# A nanobody against RhaS, residue by residue

The starting design was a 125-residue nanobody that rested against the strands, loops and a helix of the L-rhamnose operon regulatory protein RhaS, using all three CDRs and part of its framework. Every structure and binding outcome here was computed, and none was measured.

Target sequence: MKYRELKPTIALEPYIHSFWELKGDETDSQWERNFPDGCPGLVINLGNECITDNGVLRMDFGKTYAVGTMTSFKDSFIEEGTHLFGVCLKPASFSNFYSFAALNELTGKTVQFEKSNSFSIEKLIRNPADYLNSFFVNRLQTTHNGLLQSVIADIHRSNGQLSIDHLAKRNFVTVRWLERNFKTYIGITPKAYSNIVRFQNAFALIKSSSNEQSLLDIAFECGFYDHSHLANEIKRNTGVFPSQL

Starting nanobody: EVQLVESGGGLVQPGGSLRLSCAASGFTFSRFNMSWVRQAPGKGLEWVATIGSRGDNARYVDSVKGRFTISRDNAKKSLYLQMNSLRAEDTAVYYCARPSGLTLLGEGDPYFKHRGQGTLVTVSS

Computed backbone of the complex, before any changes:
Amino acid sequence: MKYRELKPTIALEPYIHSFWELKGDETDSQWERNFPDGCPGLVINLGNECITDNGVLRMDFGKTYAVGTMTSFKDSFIEEGTHLFGVCLKPASFSNFYSFAALNELTGKTVQFEKSNSFSIEKLIRNPADYLNSFFVNRLQTTHNGLLQSVIADIHRSNGQLSIDHLAKRNFVTVRWLERNFKTYIGITPKAYSNIVRFQNAFALIKSSSNEQSLLDIAFECGFYDHSHLANEIKRNTGVFPSQL
Amino acid sequence: EVQLVESGGGLVQPGGSLRLSCAASGFTFSRFNMSWVRQAPGKGLEWVATIGSRGDNARYVDSVKGRFTISRDNAKKSLYLQMNSLRAEDTAVYYCARPSGLTLLGEGDPYFKHRGQGTLVTVSS
């Protein structure tokens, strides 16, 4: 399996984490697991039909799909002939490029786009980096929700450990405002988003600190009640217990 | 090893038709999407059409939609391109290809690493 990332042009950096490409080679015949990251995405299939969403969806050649914010892990089958291009959007950035639906309607789903919203196969094959940058620059609507971005920043700065009441108070908004804006622009609740950020922080510590910190120490540092609470959250997001990582 | 042999090219007047064929060997043909690509004189490779491994899901570059039809016969390990209403701008060497390259890294094997030697189509009055 070959995987590559490219950063977008500077005008797009506030809205797009990366463009990516995945290609299966002759050694591939396996399920690959993706973990929740709080980010929606886009995928176009440029290869053989790809089974995704834990076996329930087939992505066909030449079709573009919107990938809603994940609530748990998703498996995709990778084999020789698999070829996917994708876009990893930043949280709350989907509406800067596509305004047709509230993002909570896509949560946990992968849905096919209409042709008018889809990538051009020809242009993507010819010059993918220039095409993807131009495509998104031409679609960009620079309407910012500065309050929502401030809350997202506070969630990341606190590693998902601040309560929703505290986030609202700190940013001079109501809890109702937070719930509505996260539902519309991120697709999950503020609590669910905070839990994903906390999970990601704990996961990174488990992977980097295997000999220096116990699971109990990591649970305490990341704001879990105990190591069982941490283990259950790892299992929910990855499908495996921490000892299996 | 992947082997692809194109045939059916020739000289044709504008508005005419040609049918291209490609014989495949050296791989399990029915497991892969197959493509036609073309190279006009002095130009780079241009993607023309792709068909899914099961013979469905055909896609075309906009300039040939409604005029060209891609098809395949998995039992005969063969790929076809029916070209109707040909135009001068369709003049090119046409290649049968199994897509295989990475594209985001610039110079590398192109998306169409596995391709034949090509068949020339000339559309001229």

Numbering is sequential along each chain and follows no antibody scheme. In CDR1, Arg31 and Asn33 hydrogen-bonded to the target loop carrying Gly47 and Asn48, while Phe32 lay against target Glu80. In CDR2, Thr50 and Arg59 met target Phe61, and the framework's Trp47 covered a helical patch formed by target Ile121, Glu122 and Ile125. CDR3 paired its Arg98 with target Glu80 and reached across to the target's strand residues Glu21 and Arg4.

## CDR1 and the target's Asn48 loop

The first mutant, N33Q, was predicted to come out behind the running best. In CDR1, Asn33 had leaned on target Asn48 and hydrogen-bonded to the backbone of target Gly47. Glutamine kept the main-chain bond to Asn48, but bonded to the target backbone at Leu46 and lay against Gly47 and Phe61. Its extra methylene probably carried the amide past the spot that suited this loop.

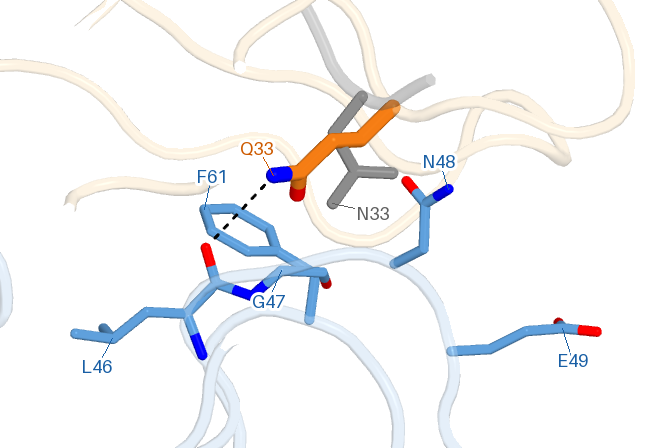
N33Q is shown near target Leu46, Gly47, Asn48 and Phe61, with the old side chain gray, the new one orange and the target residues blue. These views use one predicted model apiece and draw its polar contacts as dashes; the description keeps to bonds found in a majority of the models.

With R31Y in CDR1 and T50A in CDR2, the binder was expected to bind far less avidly. Arg31 had made a backbone hydrogen bond with target Asn48, and Thr50 had rested on target Phe61. The mutant could not be placed reliably on the target. Alanine offers an aromatic ring less surface than threonine does, but either edit could have been responsible.

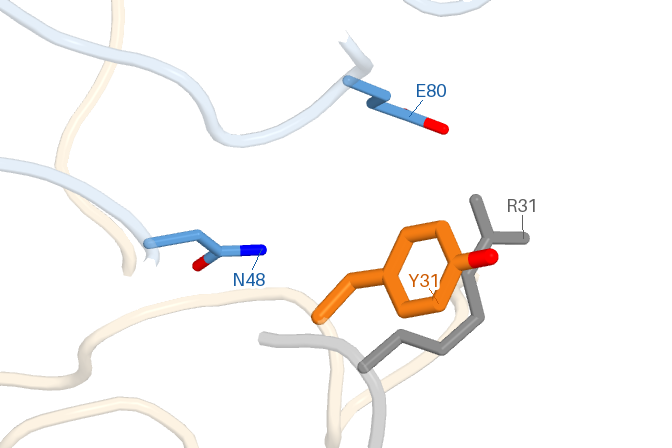
R31Y is shown with target Asn48 and Glu80.

When N33A and L102W were included, the modelled binder fell far short of the running best. Alanine lacks the amide that Asn33 had offered to target Gly47, and tryptophan added bulk in CDR3, where Leu102 had only grazed target Glu21 and Lys23. No dependable pose emerged to show which mattered more.

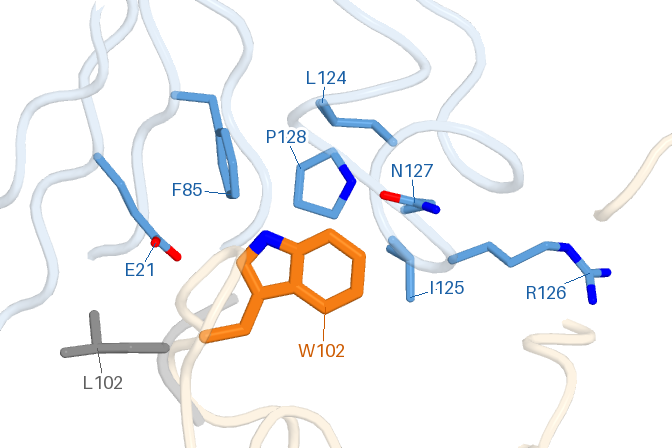
L102W, laid onto the earlier design's pose, is shown with target Glu21, Phe85 and Leu124 through Pro128.

## CDR3 and the surface around target Glu80

Once R31G and Y111P were made, predicted recognition of the target deteriorated sharply. Binder Arg31 had bonded through the backbone to target Asn48, and Tyr111 in CDR3 had covered target Ile125. Glycine loosens a backbone and proline constrains it, so either loop may have changed shape, although the mutant's placement was too uncertain to tell.

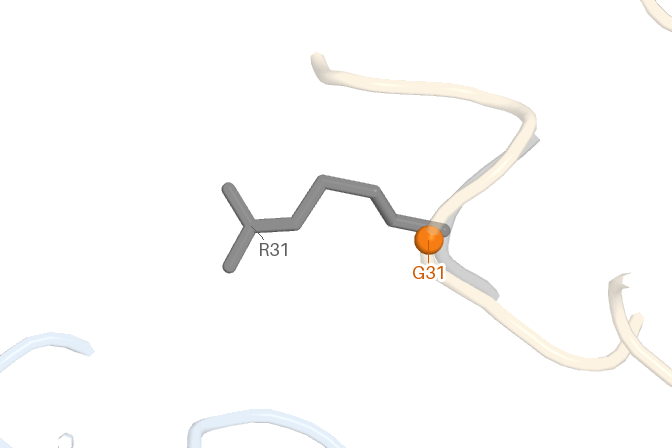
R31G is shown with no target residue close enough to be drawn.

Checked in silico, R98Y looked like an upgrade, and it became the running best. Arg98 in CDR3 gave up its salt bridge to target Glu80, and the tyrosine found no lasting partner. Elsewhere, binder Lys113 gained a salt bridge to target Glu26. The benefit may have come indirectly from a shift in CDR3, since the contacts at position 98 did not explain it.

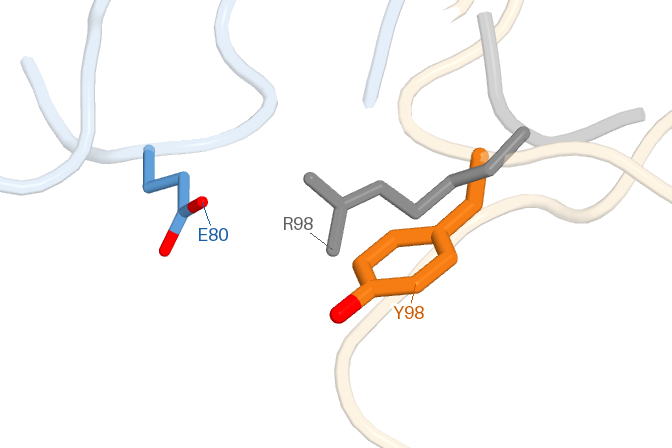
R98Y is shown beside target Glu80.

## The middle of CDR3 and the target's strands

The variant with F32T and L105I was predicted to bind much less strongly than the new running best. Binder Phe32 had lain over target Glu80 and Gly81, while Leu105 had nestled among target Arg4, Leu6 and Glu21, with a backbone hydrogen bond to the last. The mutant had no trustworthy pose. Losing the aromatic ring and moving the branch point at 105 toward the backbone were both plausible causes.

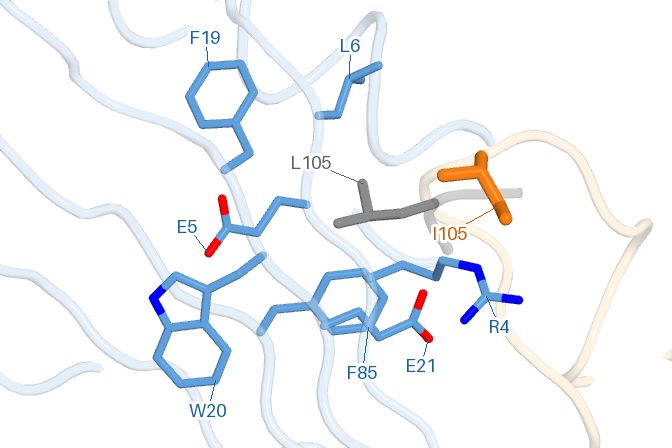
L105I is shown among target Arg4, Leu6, Phe19, Glu21 and Phe85.

Tested alone, L105Y came out far behind the running best in the predictions. Tyrosine still reached target Arg4 but lost leucine's contacts with target Leu6 and Glu21. Farther off, binder Asn57 gained a hydrogen bond to the backbone of target Phe61, while Arg31 lost a salt bridge to target Glu79 and Asp62 parted from target Glu122. The larger ring seemed to fit poorly on the strands and to shift the whole nanobody.

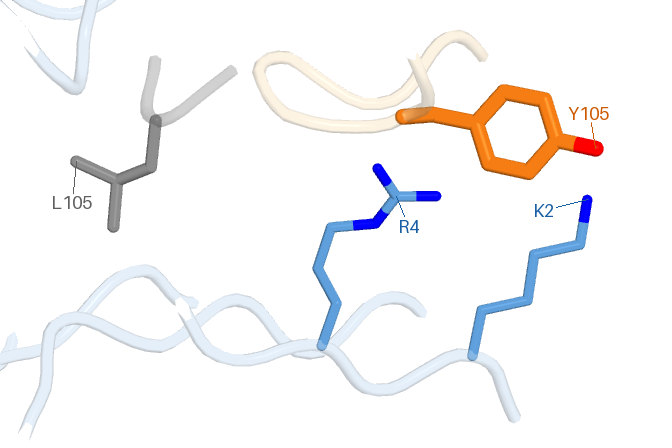
L105Y is shown near target Lys2 and Arg4, with the old binder laid onto the new pose.

With L102W and E107N, both in CDR3, the binder was expected to hold the target far less avidly. Leu102 had by then settled against target Ile125, and Glu107 had made a backbone hydrogen bond with target Arg4. As with the earlier mutant carrying Trp102, no reliable pose emerged. That suggested the indole was too bulky, though it was never tried alone.

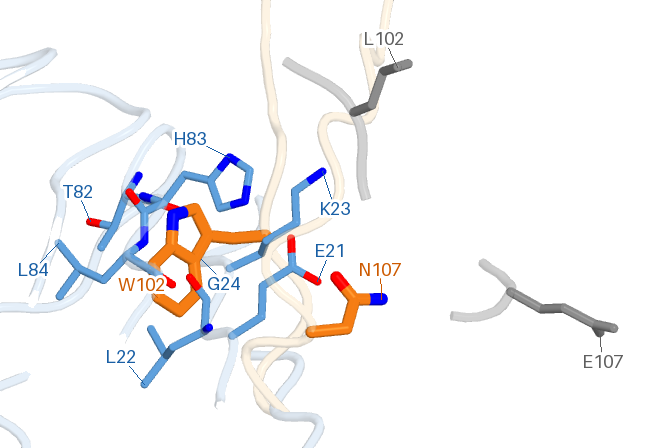
L102W and E107N, laid onto the earlier design's pose, are shown with target Glu21, Lys23, Thr82 and His83.

With F32W and L104P included, the binder was predicted to outbind the running best, and both edits were carried forward. In CDR1, tryptophan spanned target Asn48 and Glu80, where phenylalanine had covered Glu80 and Gly81. In CDR3, Leu104 had made a backbone hydrogen bond with target Glu21 and sat among target Glu21, Leu46, Phe85, Leu124 and Ile125, whereas proline only brushed target Lys23.

Giving up so much hydrophobic contact would normally be costly. In the new pose, however, binder Leu102 lay against target Leu46, Ile121 and Ile125, and Leu105 gained contact with target Lys2. Proline may have reshaped the loop so that another leucine served the same patch, but its share could not be separated from the tryptophan's.

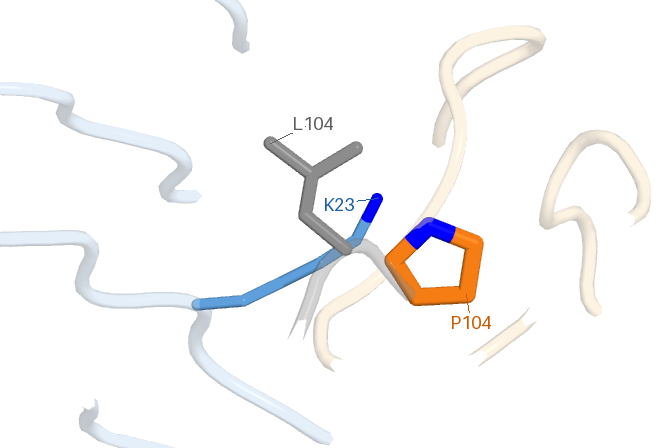
L104P is shown beside target Lys23, with the old binder laid onto the new pose.

When R54K and L102V were made, computed recognition deteriorated greatly. In CDR2, Arg54 had formed salt bridges with target Glu49 and Asp60 while lying against target Arg58. Lysine kept only the unfavorable closeness to that positive charge. Valine at 102 lost leucine's hydrophobic seat and its backbone bond to target Lys23, and binder contacts with target Phe61, Gly62 and Glu122 also lapsed. Both replacements may have lacked reach, and new CDR3 contacts with target Pro128 and Arg4 did not compensate.

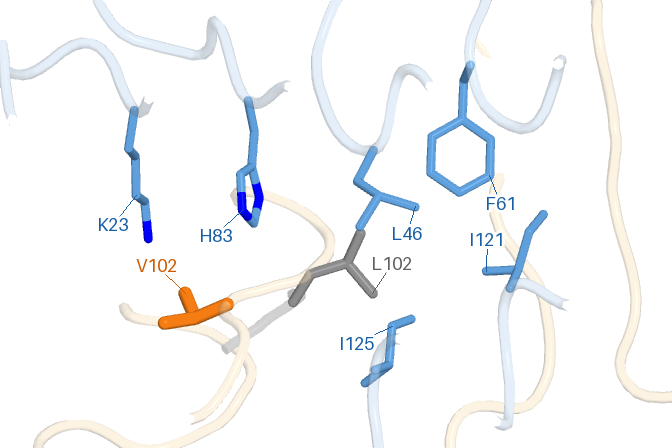
L102V is shown among target Lys23, Leu46, Phe61, His83, Ile121 and Ile125.

## The base of CDR3

Checked in silico, K113G looked like a large downgrade. In the running best, binder Lys113 had paired with target Glu80, and glycine made no stable contact in its place. Binder Leu102 also switched its backbone hydrogen bond from target Lys23 to His83. With tyrosine at 98, the lysine was probably valuable as the counter-charge to Glu80, although glycine may also have slackened the loop.

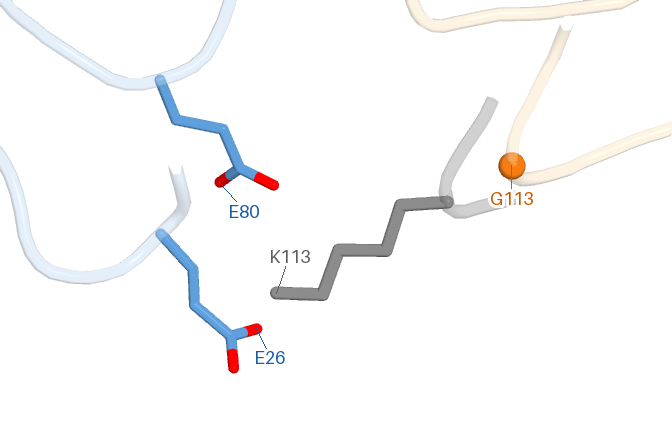
K113G is shown with target Glu26 and Glu80.

The variant with Y98R and P99S was predicted to bind more strongly, and it became the running best. The restored Arg98 took over the salt bridge to target Glu80 from Lys113. Position 99 stayed peripheral, with proline skimming target Gly81 and serine skimming target Asn48. Nearby, Ser100 replaced Leu102 as a backbone partner of target Lys23, and Leu102 reached target Phe61, though binder Arg59 drew near the like charge of target Lys63.

Removing Arg98 had helped earlier, so its worth apparently depended on its surroundings. Serine may have freed the backbone, or Trp32 and Pro104 may have changed what suited this position.

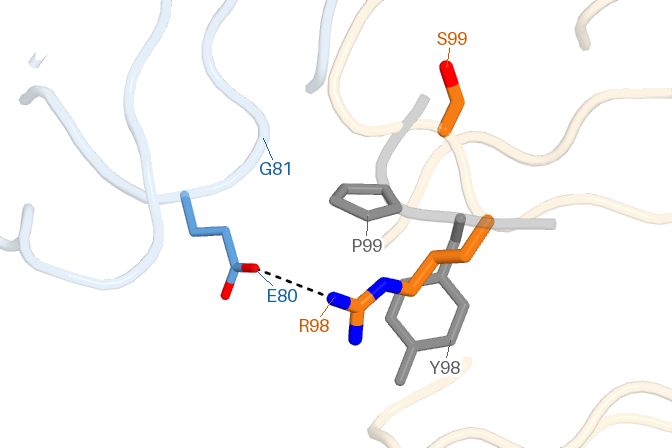
P99S and Y98R are shown near target Glu80 and Gly81.

## The CDRs along the target's loops and strands

Tested together, R31L and G101N were predicted to land far behind the running best. Leucine in CDR1 kept the backbone bond with target Asn48 but lost arginine's salt bridge to target Glu79. In CDR3, Gly101 had made only glancing contacts, and asparagine added a hydrogen bond to target Lys23. Binder Thr103 gained a bond to target His83, yet Ser100 and Leu102 lost their backbone bonds to the target. Either the missing charge or a disturbed CDR3 could have outweighed the gains.

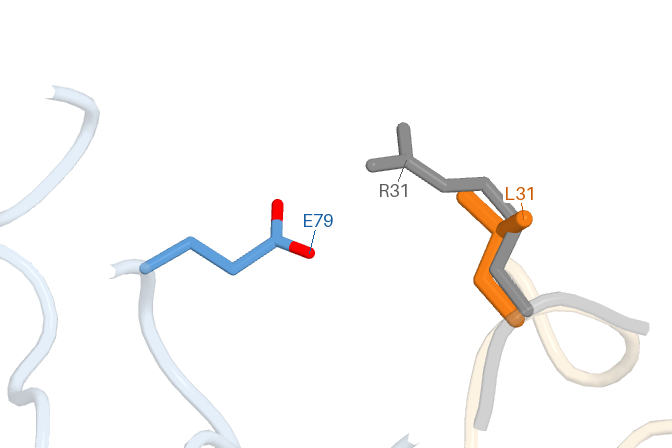
R31L is shown beside target Glu79.

With N33F and R54Y, the modelled binder bound far less avidly. Asn33 had fitted against target Gly47, Asn48 and Phe61, and Arg54 had paired with target Glu49. The mutant found no convincing placement. Phenylalanine cannot make the amide's hydrogen bond, nor tyrosine the salt bridge, so both probably mismatched this polar surface.

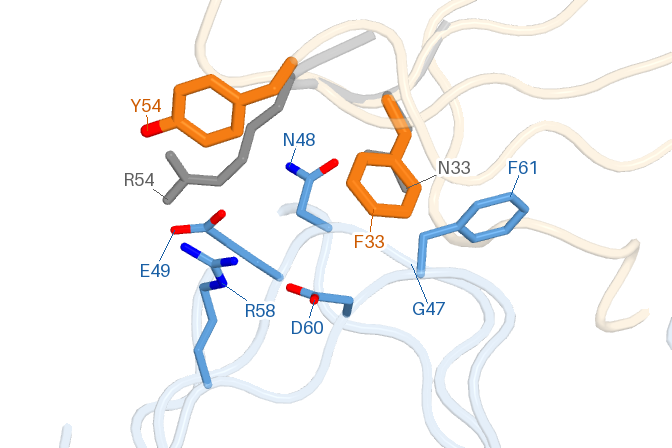
N33F and R54Y, laid onto the earlier design's pose, are shown with target Gly47, Asn48, Glu49, Arg58 and Phe61.

As long as W32Y and N57T were included, the binder was expected to underperform the running best. Trp32 had lain across target Glu80 and Gly81, whereas tyrosine only grazed target Asn48 and Glu80. In CDR2, threonine met target Phe61 as asparagine had. The contacts pointed toward the smaller ring at 32, without isolating it.

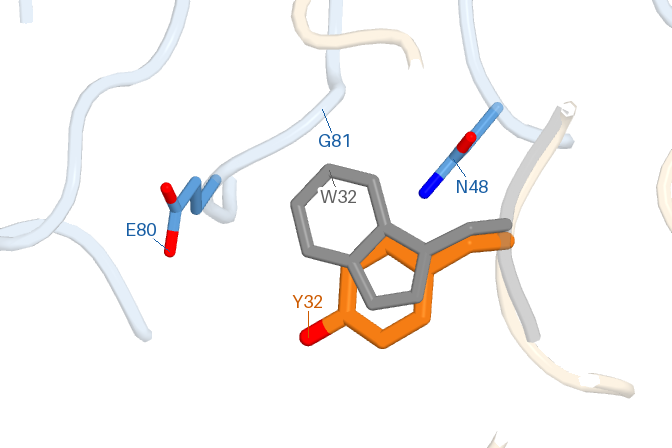
W32Y is shown with target Asn48, Glu80 and Gly81.

Once T103I and L105V were made in CDR3, predicted recognition deteriorated severely. Thr103 had hydrogen-bonded to target Glu21, made a backbone bond with target Lys23 and touched target Ile125. Isoleucine, lacking the hydroxyl, simply rested on target His83. Leu105 had stretched across target Lys2, Arg4 and Glu21 through Lys23, while valine scarcely reached target Ile125. Binder Leu102 and Asp109 also lost contact with target Leu46 and Lys2, respectively, suggesting that the loop had slipped.

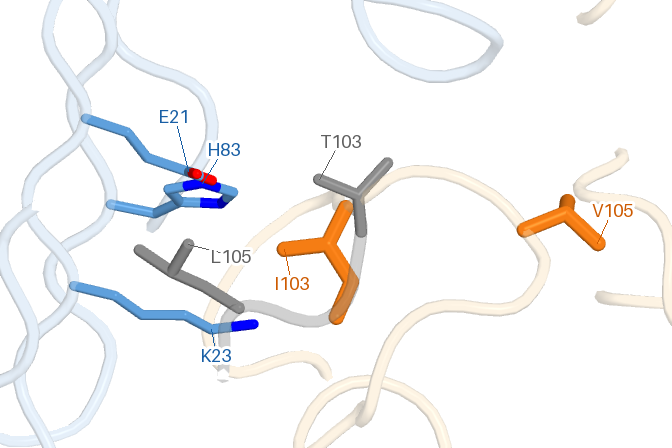
L105V and T103I are shown near target Glu21, Lys23 and His83, with the old binder laid onto the new pose.

## The interface as a whole

The best design overall was the mutant made by Y98R and P99S. It differed from the start by F32W, P99S and L104P, had a confidently modelled interface, and was predicted to bind far better than the starting nanobody.

Final nanobody: EVQLVESGGGLVQPGGSLRLSCAASGFTFSRWNMSWVRQAPGKGLEWVATIGSRGDNARYVDSVKGRFTISRDNAKKSLYLQMNSLRAEDTAVYYCARSSGLTPLGEGDPYFKHRGQGTLVTVSS

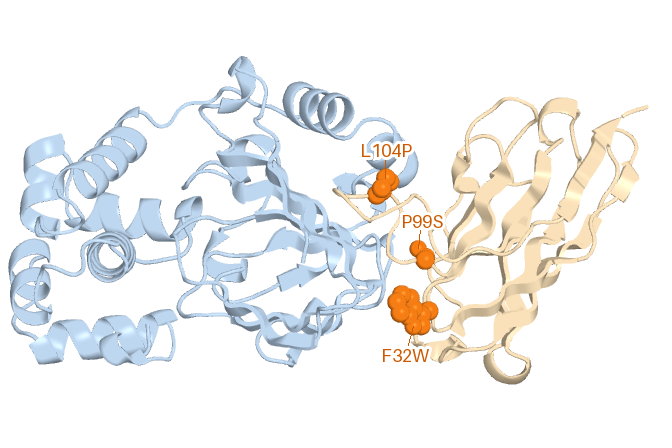
The whole final complex is shown with the target pale blue, the binder pale orange and the side chains that differ from the start as orange spheres.

The predictions favored a CDR3 with leucine at 102 on the hydrophobic patch of target Leu46, Phe61 and Ile125, threonine at 103 bonding to target Glu21, and leucine at 105 lying across the strands. Ser99 and Pro104 hardly touched the target and may have served to shape the loop. In CDR1, they favored a broad aromatic ring at 32 over target Glu80 and Gly81, and the short amide of Asn33 against the target's Asn48 loop. Binder Thr50, Asn57 and Arg59 surrounded target Phe61, while the framework's Trp47 and Val61 covered the helix.

Positive side chains met the target's acidic loops, with binder Arg31, Arg54 and Arg98 paired to target Glu79, Glu49 and Glu80, respectively, although the preference at 98 depended on context. Single edits argued against lengthening Asn33, putting tyrosine at 105, or replacing Lys113 with glycine while it held a salt bridge. Less directly, paired edits argued against shrinking the ring at 32, replacing Arg31, Arg54 or Thr103, putting tryptophan at 102, or trading the leucines at 102 and 105 for beta-branched residues.